Engineer: The surface this antibody Fv covers is mostly helical, with leucines lying among many arginines and lysines. It belongs to a type II toxin-antitoxin system HicA family toxin from Marinobacteraceae.

The target is: MKRISSNKDVNKLVHRLRREGWVYQSGKKHGKAELPGIGKVIIPKSPSDRKALLNLTRDIRHLEQQRCWNNA

The starting design is: VH: EVQLVQSGAEVKKPGSSVKVSCKASGGISSKYDISWVRQAPGQGLEWMGGIILLLDLANYAQKFQGRVTITADESTSTAYMELSSLRSEDTAVYYCARTYLDHYGEEILSWGQGTLVTVSS VL: NFMLTQPHSVSESPGKTVTISCTRSSGSITSKGVYWYQQRPGSAPTTVIYRNDKRPSGVPDRFSGSIDSSSNSASLTISGLKTEDEADYYCQSLDIDLGIMVFGGGTKLTVL

Here is the predicted structure of the unmutated complex.
Amino acid sequence: MKRISSNKDVNKLVHRLRREGWVYQSGKKHGKAELPGIGKVIIPKSPSDRKALLNLTRDIRHLEQQRCWNNA
Amino acid sequence: EVQLVQSGAEVKKPGSSVKVSCKASGGISSKYDISWVRQAPGQGLEWMGGIILLLDLANYAQKFQGRVTITADESTSTAYMELSSLRSEDTAVYYCARTYLDHYGEEILSWGQGTLVTVSS
Amino acid sequence: NFMLTQPHSVSESPGKTVTISCTRSSGSITSKGVYWYQQRPGSAPTTVIYRNDKRPSGVPDRFSGSIDSSSNSASLTISGLKTEDEADYYCQSLDIDLGIMVFGGGTKLTVL
Repeated sequence: MKRISSNKDVNKLVHRLRREGWVYQSGKKHGKAELPGIGKVIIPKSPSDRKALLNLTRDIRHLEQQRCWNNA
Repeated sequence: EVQLVQSGAEVKKPGSSVKVSCKASGGISSKYDISWVRQAPGQGLEWMGGIILLLDLANYAQKFQGRVTITADESTSTAYMELSSLRSEDTAVYYCARTYLDHYGEEILSWGQGTLVTVSS
Repeated sequence: NFMLTQPHSVSESPGKTVTISCTRSSGSITSKGVYWYQQRPGSAPTTVIYRNDKRPSGVPDRFSGSIDSSSNSASLTISGLKTEDEADYYCQSLDIDLGIMVFGGGTKLTVL
């Protein structure tokens, strides 16, 4: 398994996103996950609070919904 | 649609633990989450916690922090809730629920049939 | 975090209209959507209203939801009341800051 972040949960998330067709680019404090032709989200390398994780989850699912609409 | 089938009723002694299972007929997907909600006899619905499957991250109500563990196994399409240090006031029907978090909030899309856990001395 | 307060019980005659309130104690009722669940005795709850005012497929149009920002409350309205509507009703909303689901205390509807 390729290391993306020292945070175990961030690594799991990135691997799941890649399986679903997202492209990930690592950076200093955060990475970018892009769903090609749809949009992108910022993924912190060390998320520190639960509100941020819930917002991230919501944003990812919003973009995945847009992909489903485009495939309809 | 998706049916959530829970494990059967249990009778437990105070101080012991219980682990309730919840199998999703359509599978467990990172698009949805699982919450656990309990209801004591004659009482209302009480959220215990849930697991965000996309993040593999559980979140618990403060009341249950330290006593509850929520997990999921995608390969068997089964979620689990384990409650330790049982007391008589933990006697309740325990529901699993499939949920969806979006910009509007968190909707409960479907409920399991409930599992009665009786804690008696 | 916040609480959602519902009347303990309401009652009304068949064919009439009943309204069940759900008042948020702190922060705005418009912060997140309000969801309503029906629970008949011995059964798991089912959704009757989602995202304030929307009905799932199969829920009769005599069920409606609304928001009143001035009283910081949501309401479930059931018109043309039927004996089969006799149940417990719960409102629910998300506390996004704590990441928790908040349920109202529940309202027992009696149809007399």

Analyst: Every structure and binding outcome here is a computed prediction, not a measurement. Binder residues carry HC or LC for heavy or light chain, and unprefixed residues are the target's. Numbering is sequential along each chain. Each candidate is built on and compared with the running best, initially the starting design.

Engineer: Is HC I52V neutral as far as binding goes?

Analyst: Yes, it is predicted to be neutral. In CDR-H2, the smaller valine rests against target L54 and T57 as isoleucine does. The starting design stays.

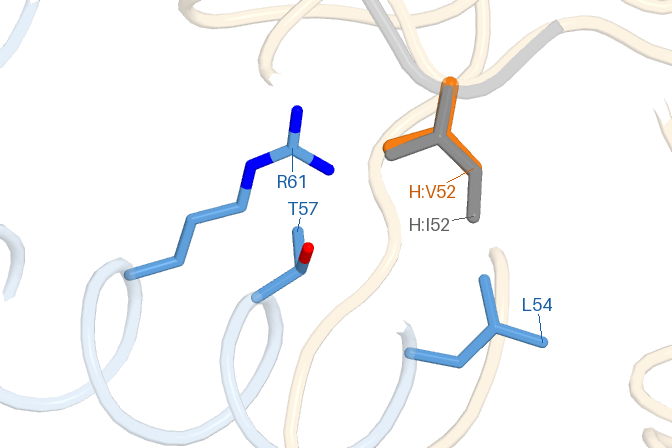
HC I52V near target L54, T57 and R61, with the old side chain gray, the new one orange and target residues blue. Here and below, any dashes link polar atoms that lie close in one sampled model; only those that persist from model to model count as bonds in the text.

Engineer: Does HC E107M undermine what the running best does well?

Analyst: No, it keeps pace in the predictions and is set aside. Neither glutamate nor methionine at this CDR-H3 position makes lasting contact with the target.

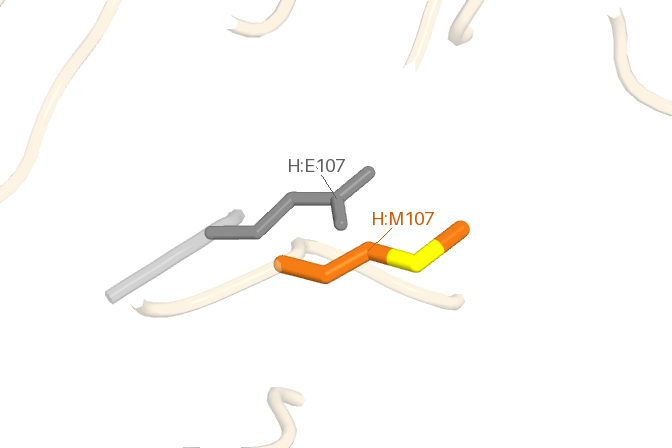
HC E107M, with no target residue close enough to draw.

Engineer: Should I worry that HC I52L might wreck binding?

Analyst: No, it seems to leave predicted binding alone. Leucine keeps target L54 but lets go of T57, suggesting some latitude among aliphatic side chains. The running best stands.

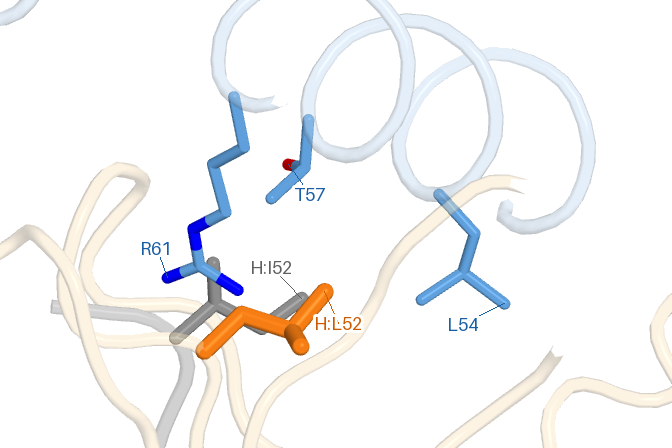
HC I52L near target L54, T57 and R61.

Engineer: Do HC I28L and HC T99S together tend to improve or spoil binding?

Analyst: They improve predicted binding greatly, and both carry forward. Neither position, in CDR-H1 and CDR-H3 respectively, steadily touches the target before or after. Elsewhere, salt bridges form from HC K31 to E20 and HC D56 to R16, and HC H103 hydrogen-bonds to D59, although some packing against L54 goes. The loops may settle differently, but neither substitution can take sole credit.

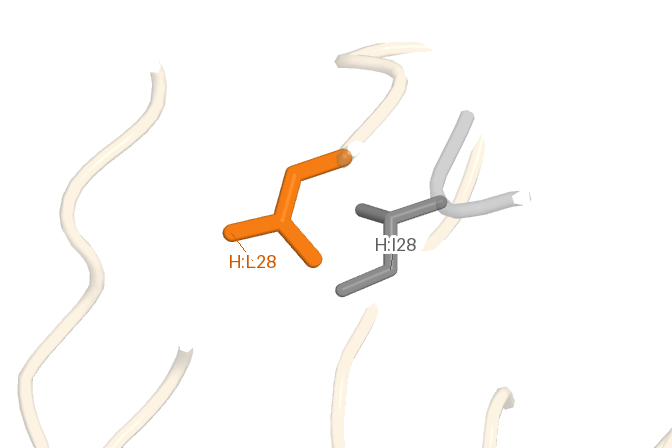
HC I28L, with no target residue close enough to draw.

Engineer: Which direction does affinity move with HC L53E and HC H103S?

Analyst: Sharply downward in the model, so both are dropped. The CDR-H2 glutamate keeps a backbone hydrogen bond to target R16 and adds a salt bridge, while HC D56 loses its bridge to R16 and HC K31 its bridge to E20. In CDR-H3, serine still touches R58 but gives up histidine's hydrogen bonds and its packing against H62. The acids may compete for R16, though the substitutions' effects cannot be separated.

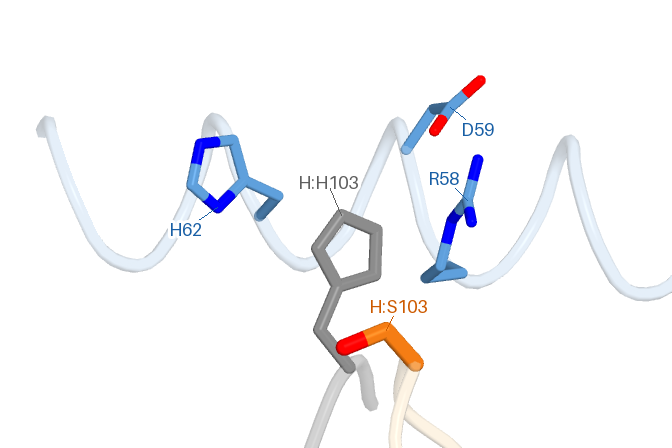
HC H103S near target R58, D59 and H62.

Engineer: True or false: HC I52F with HC L57I strengthens binding.

Analyst: False; predicted binding gets much weaker, and neither stays. Phenylalanine presses on target L54, which its predecessor only grazes, and HC I57 keeps L53 while adding D9. The bridges from HC K31 to E20 and HC D56 to R16 disappear, as does HC Y100's packing against R61. Extra bulk or altered branching may shift CDR-H2.

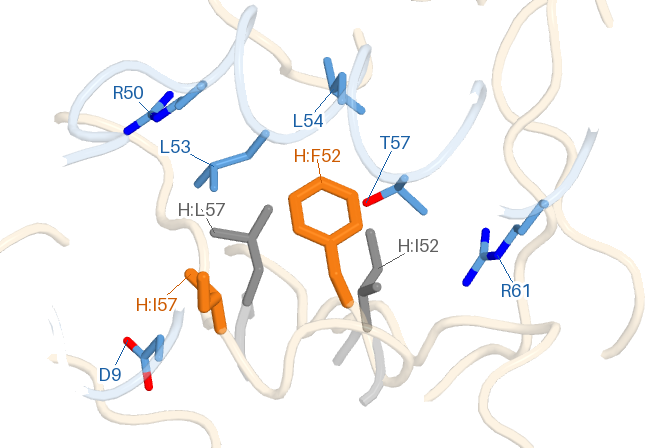
HC L57I and HC I52F near target D9, R50, L53, L54, T57 and R61.

Engineer: Is HC I52V with LC I96D a neutral change?

Analyst: No, it is predicted to be beneficial, and both join the running best. Valine settles against target T57, while the CDR-L3 aspartate turns a glancing contact with R58 into a salt bridge. HC L54 also gains packing against T57, and HC L101 against target L54. Valine alone is neutral in the starting design, which hints at the aspartate or the combination.

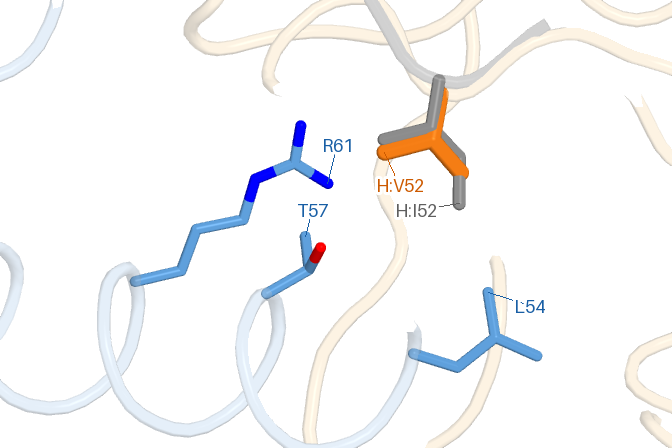
HC I52V near target L54, T57 and R61.

Engineer: Does LC D96R undermine the running best?

Analyst: No, its modelled binding keeps pace, though aspartate stays. Arginine trades the salt bridge for a backbone hydrogen bond to target R58. Since reversing the charge is tolerated, that bridge alone probably does not explain the previous gain.

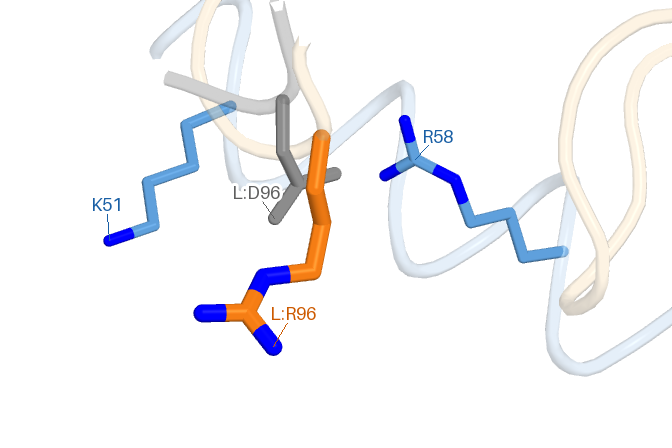
LC D96R near target K51 and R58.

Engineer: I'm worried HC Y32F might wreck binding. Should I be?

Analyst: No, predicted binding hardly moves, and tyrosine remains. Either ring in CDR-H1 only brushes target R61, so the hydroxyl appears dispensable.

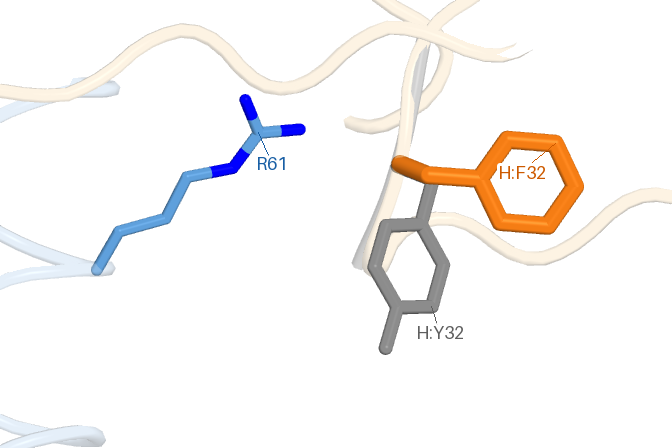
HC Y32F near target R61.

Engineer: Does the HC L55V substitution tend to improve or spoil binding?

Analyst: It improves computed binding and carries forward. In CDR-H2, leucine reaches target I4, L13 and L53, whereas valine keeps only L53. Elsewhere, HC D102 gains a hydrogen bond to Q65 and HC A58 loses one to R50. A shorter side chain may seat the loops better, but the contacts do not clearly explain the gain.

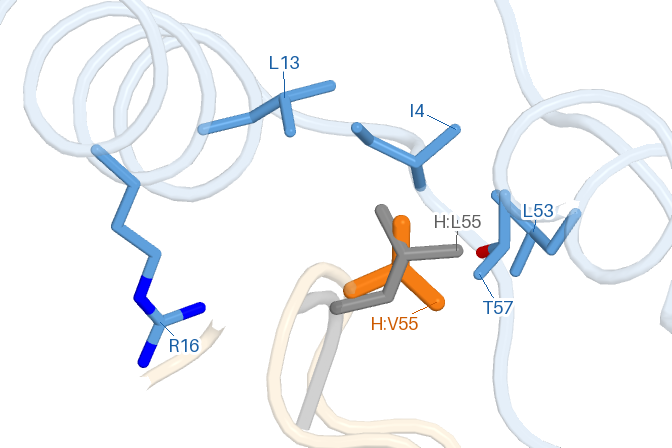
HC L55V near target I4, L13, R16, L53 and T57.

Engineer: Which way does affinity move with HC S30D and HC Y100D?

Analyst: Far downward, by prediction, so neither is kept. In the running best, HC S30 in CDR-H1 touches target R16 and hydrogen-bonds through its backbone to R61, while HC Y100 in CDR-H3 lies against R61. This candidate has no reliable modelled placement, so its contacts are unknown. A basic surface apparently does not welcome acids everywhere.

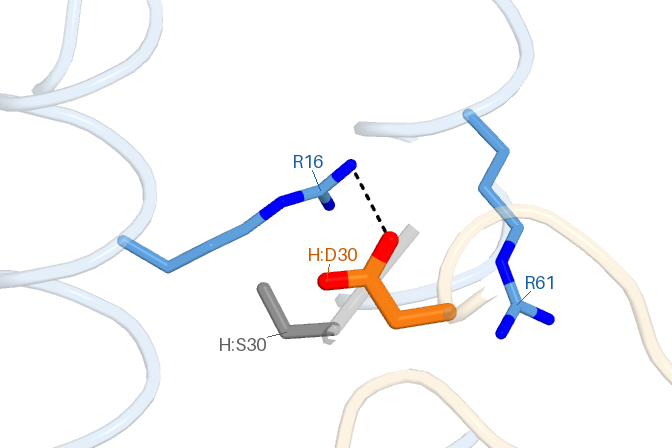
HC S30D near target R16 and R61.

Engineer: True or false: HC H103F with LC G33A strengthens binding.

Analyst: False; predicted binding is essentially unchanged, and the running best stands. Phenylalanine only skims target R58, losing histidine's packing against R58 and H62 and its hydrogen bonds to D59 and the R58 backbone. LC position 33, in CDR-L1, makes no steady contact either way. Histidine's contacts may matter less than they appear to.

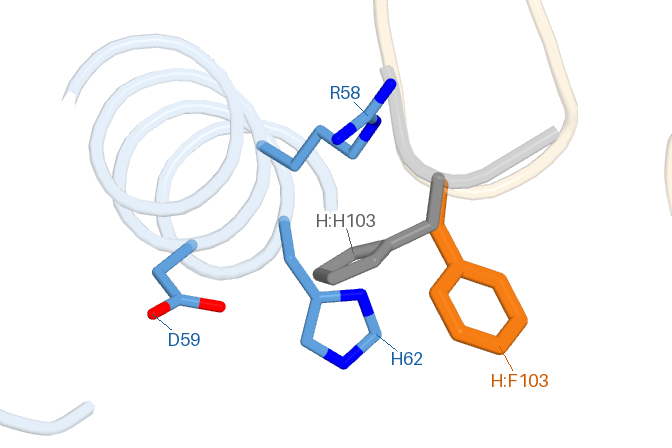
HC H103F near target R58, D59 and H62.

Engineer: Is HC S30K with HC H103F neutral for binding?

Analyst: No, it is predicted to be very detrimental and is dropped. Lysine keeps serine's contacts with target R16 and R61, and phenylalanine again skims R58. HC K31 loses packing against E20, and HC D102 its bond to Q65. Because the previous candidate tolerates phenylalanine, suspicion falls on lysine, a long, positive side chain beside two arginines.

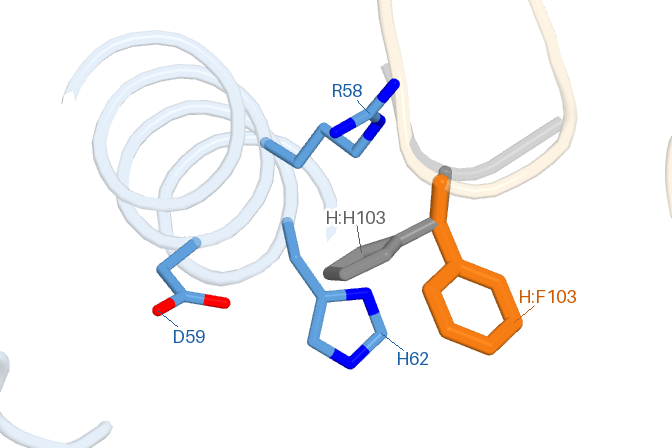
HC H103F beside target R58, D59 and H62.

Engineer: Does HC H103F with LC I100T undermine the running best?

Analyst: No, it keeps pace in the model without replacing it. Phenylalanine lightly touches target R58 and H62, and neither residue at LC position 100, in CDR-L3, holds a contact. Histidine again looks replaceable.

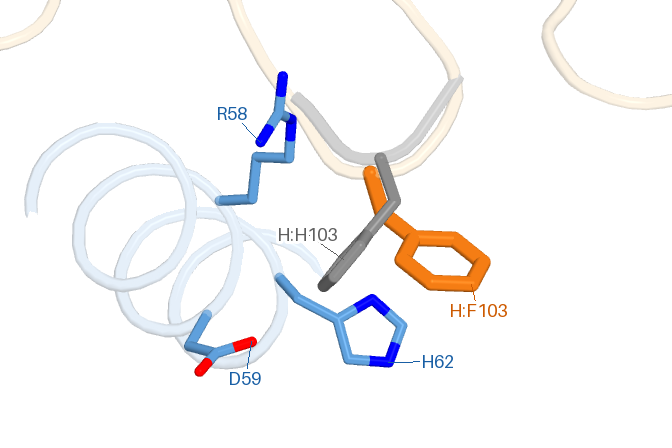
HC H103F with target R58, D59 and H62.

Engineer: Should I worry about HC I34P with HC V55L?

Analyst: Yes, binding is predicted to worsen, so neither stays. Leucine regains target L13, but HC D102 loses Q65, and undoing the favorable valine could explain the decline. HC position 34 has no steady contact before or after, though proline might also strain CDR-H1.

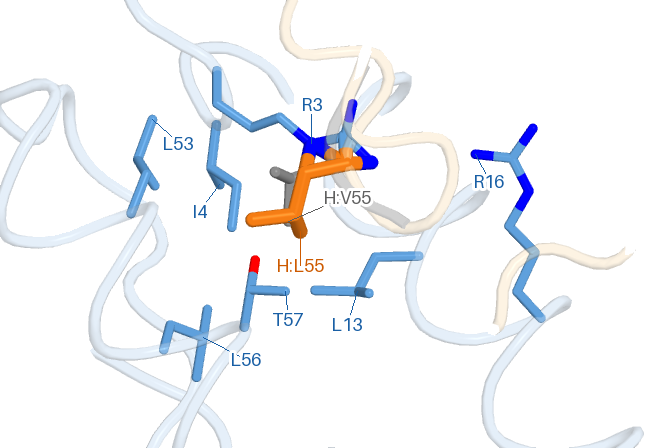
HC V55L near target residues including I4, L13 and L53.

Engineer: Does LC L94V tend to improve or spoil binding?

Analyst: It seems to do neither in the predictions, and leucine stays. Shortening this CDR-L3 side chain removes only a faint contact with target R58.

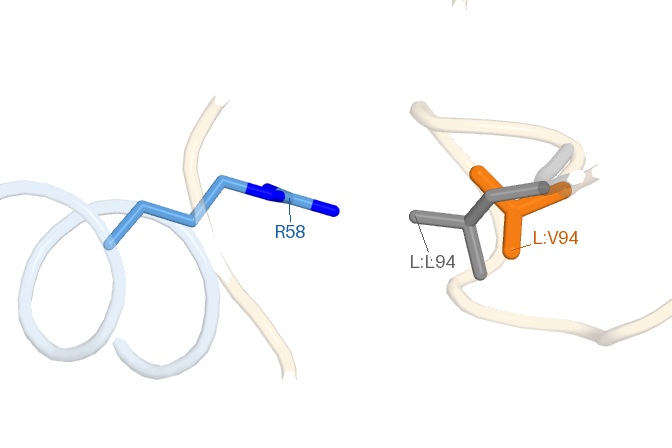
LC L94V near target R58.

Engineer: Where does affinity go with HC D33W and LC L94Q?

Analyst: Steeply downward, as modelled, so both are dropped. Tryptophan in CDR-H1 leans on target L54 but forfeits aspartate's salt bridge to R61. Glutamine gains a hydrogen bond to R58, while LC D96 loses its bridge there and HC L101 its backbone bond to R61. Replacing R61's charge partner with a bulky ring is a plausible cause, though not an isolated one.

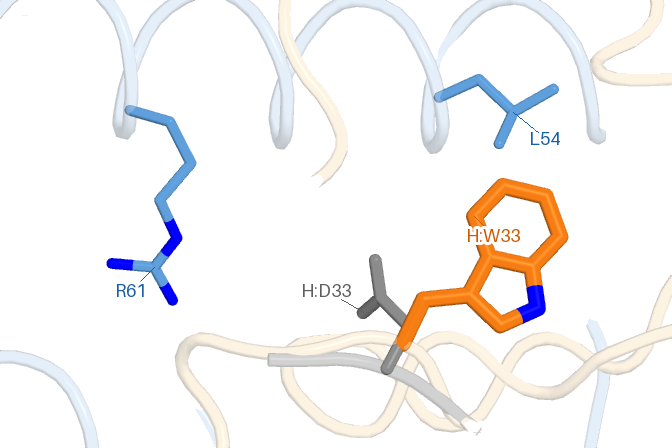
HC D33W near target L54 and R61.

Engineer: Which design is best overall?

Analyst: The one carrying HC I28L, HC I52V, HC L55V, HC T99S and LC I96D. It is predicted to bind far better than the start, with a confidently modelled interface.

Its sequence is: VH: EVQLVQSGAEVKKPGSSVKVSCKASGGLSSKYDISWVRQAPGQGLEWMGGIVLLVDLANYAQKFQGRVTITADESTSTAYMELSSLRSEDTAVYYCARSYLDHYGEEILSWGQGTLVTVSS VL: NFMLTQPHSVSESPGKTVTISCTRSSGSITSKGVYWYQQRPGSAPTTVIYRNDKRPSGVPDRFSGSIDSSSNSASLTISGLKTEDEADYYCQSLDDDLGIMVFGGGTKLTVL

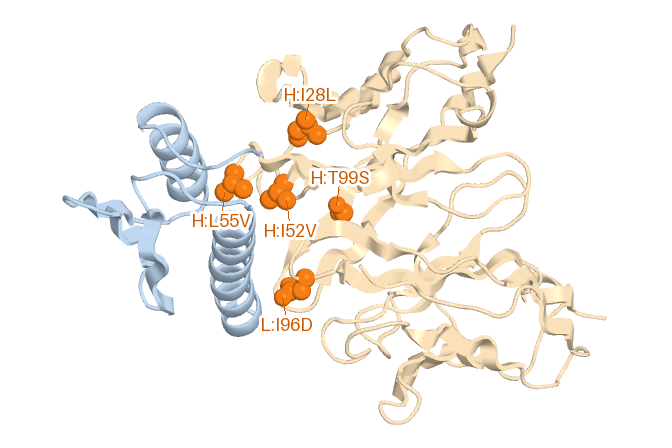
The whole final complex, with the target pale blue, the binder pale orange and side chains that differ from the start as orange spheres.

Engineer: What does this target want from a binder?

Analyst: The predictions favor an aliphatic CDR-H2 patch surrounded by well-placed charges. HC V52, HC L54, HC V55 and HC L57 together cover target L13, L53, L54, T57 and I60, with valine preferred over leucine at HC position 55. Around them, HC D33 pairs with R61, HC D56 with K12 and R16, HC E74 with R16, HC K31 with E20, and LC D97 with K51. HC Y100 and HC L101 lie against R61 and R58. The pair HC L28 and HC S99 seems to help indirectly, while LC position 96 accepts either charge and HC position 103 histidine or phenylalanine.

The predictions lean against charge at HC position 30, acids at HC positions 53 and 100, and large rings at HC positions 33 and 52. Each of those warnings comes from paired substitutions, so each remains an inference.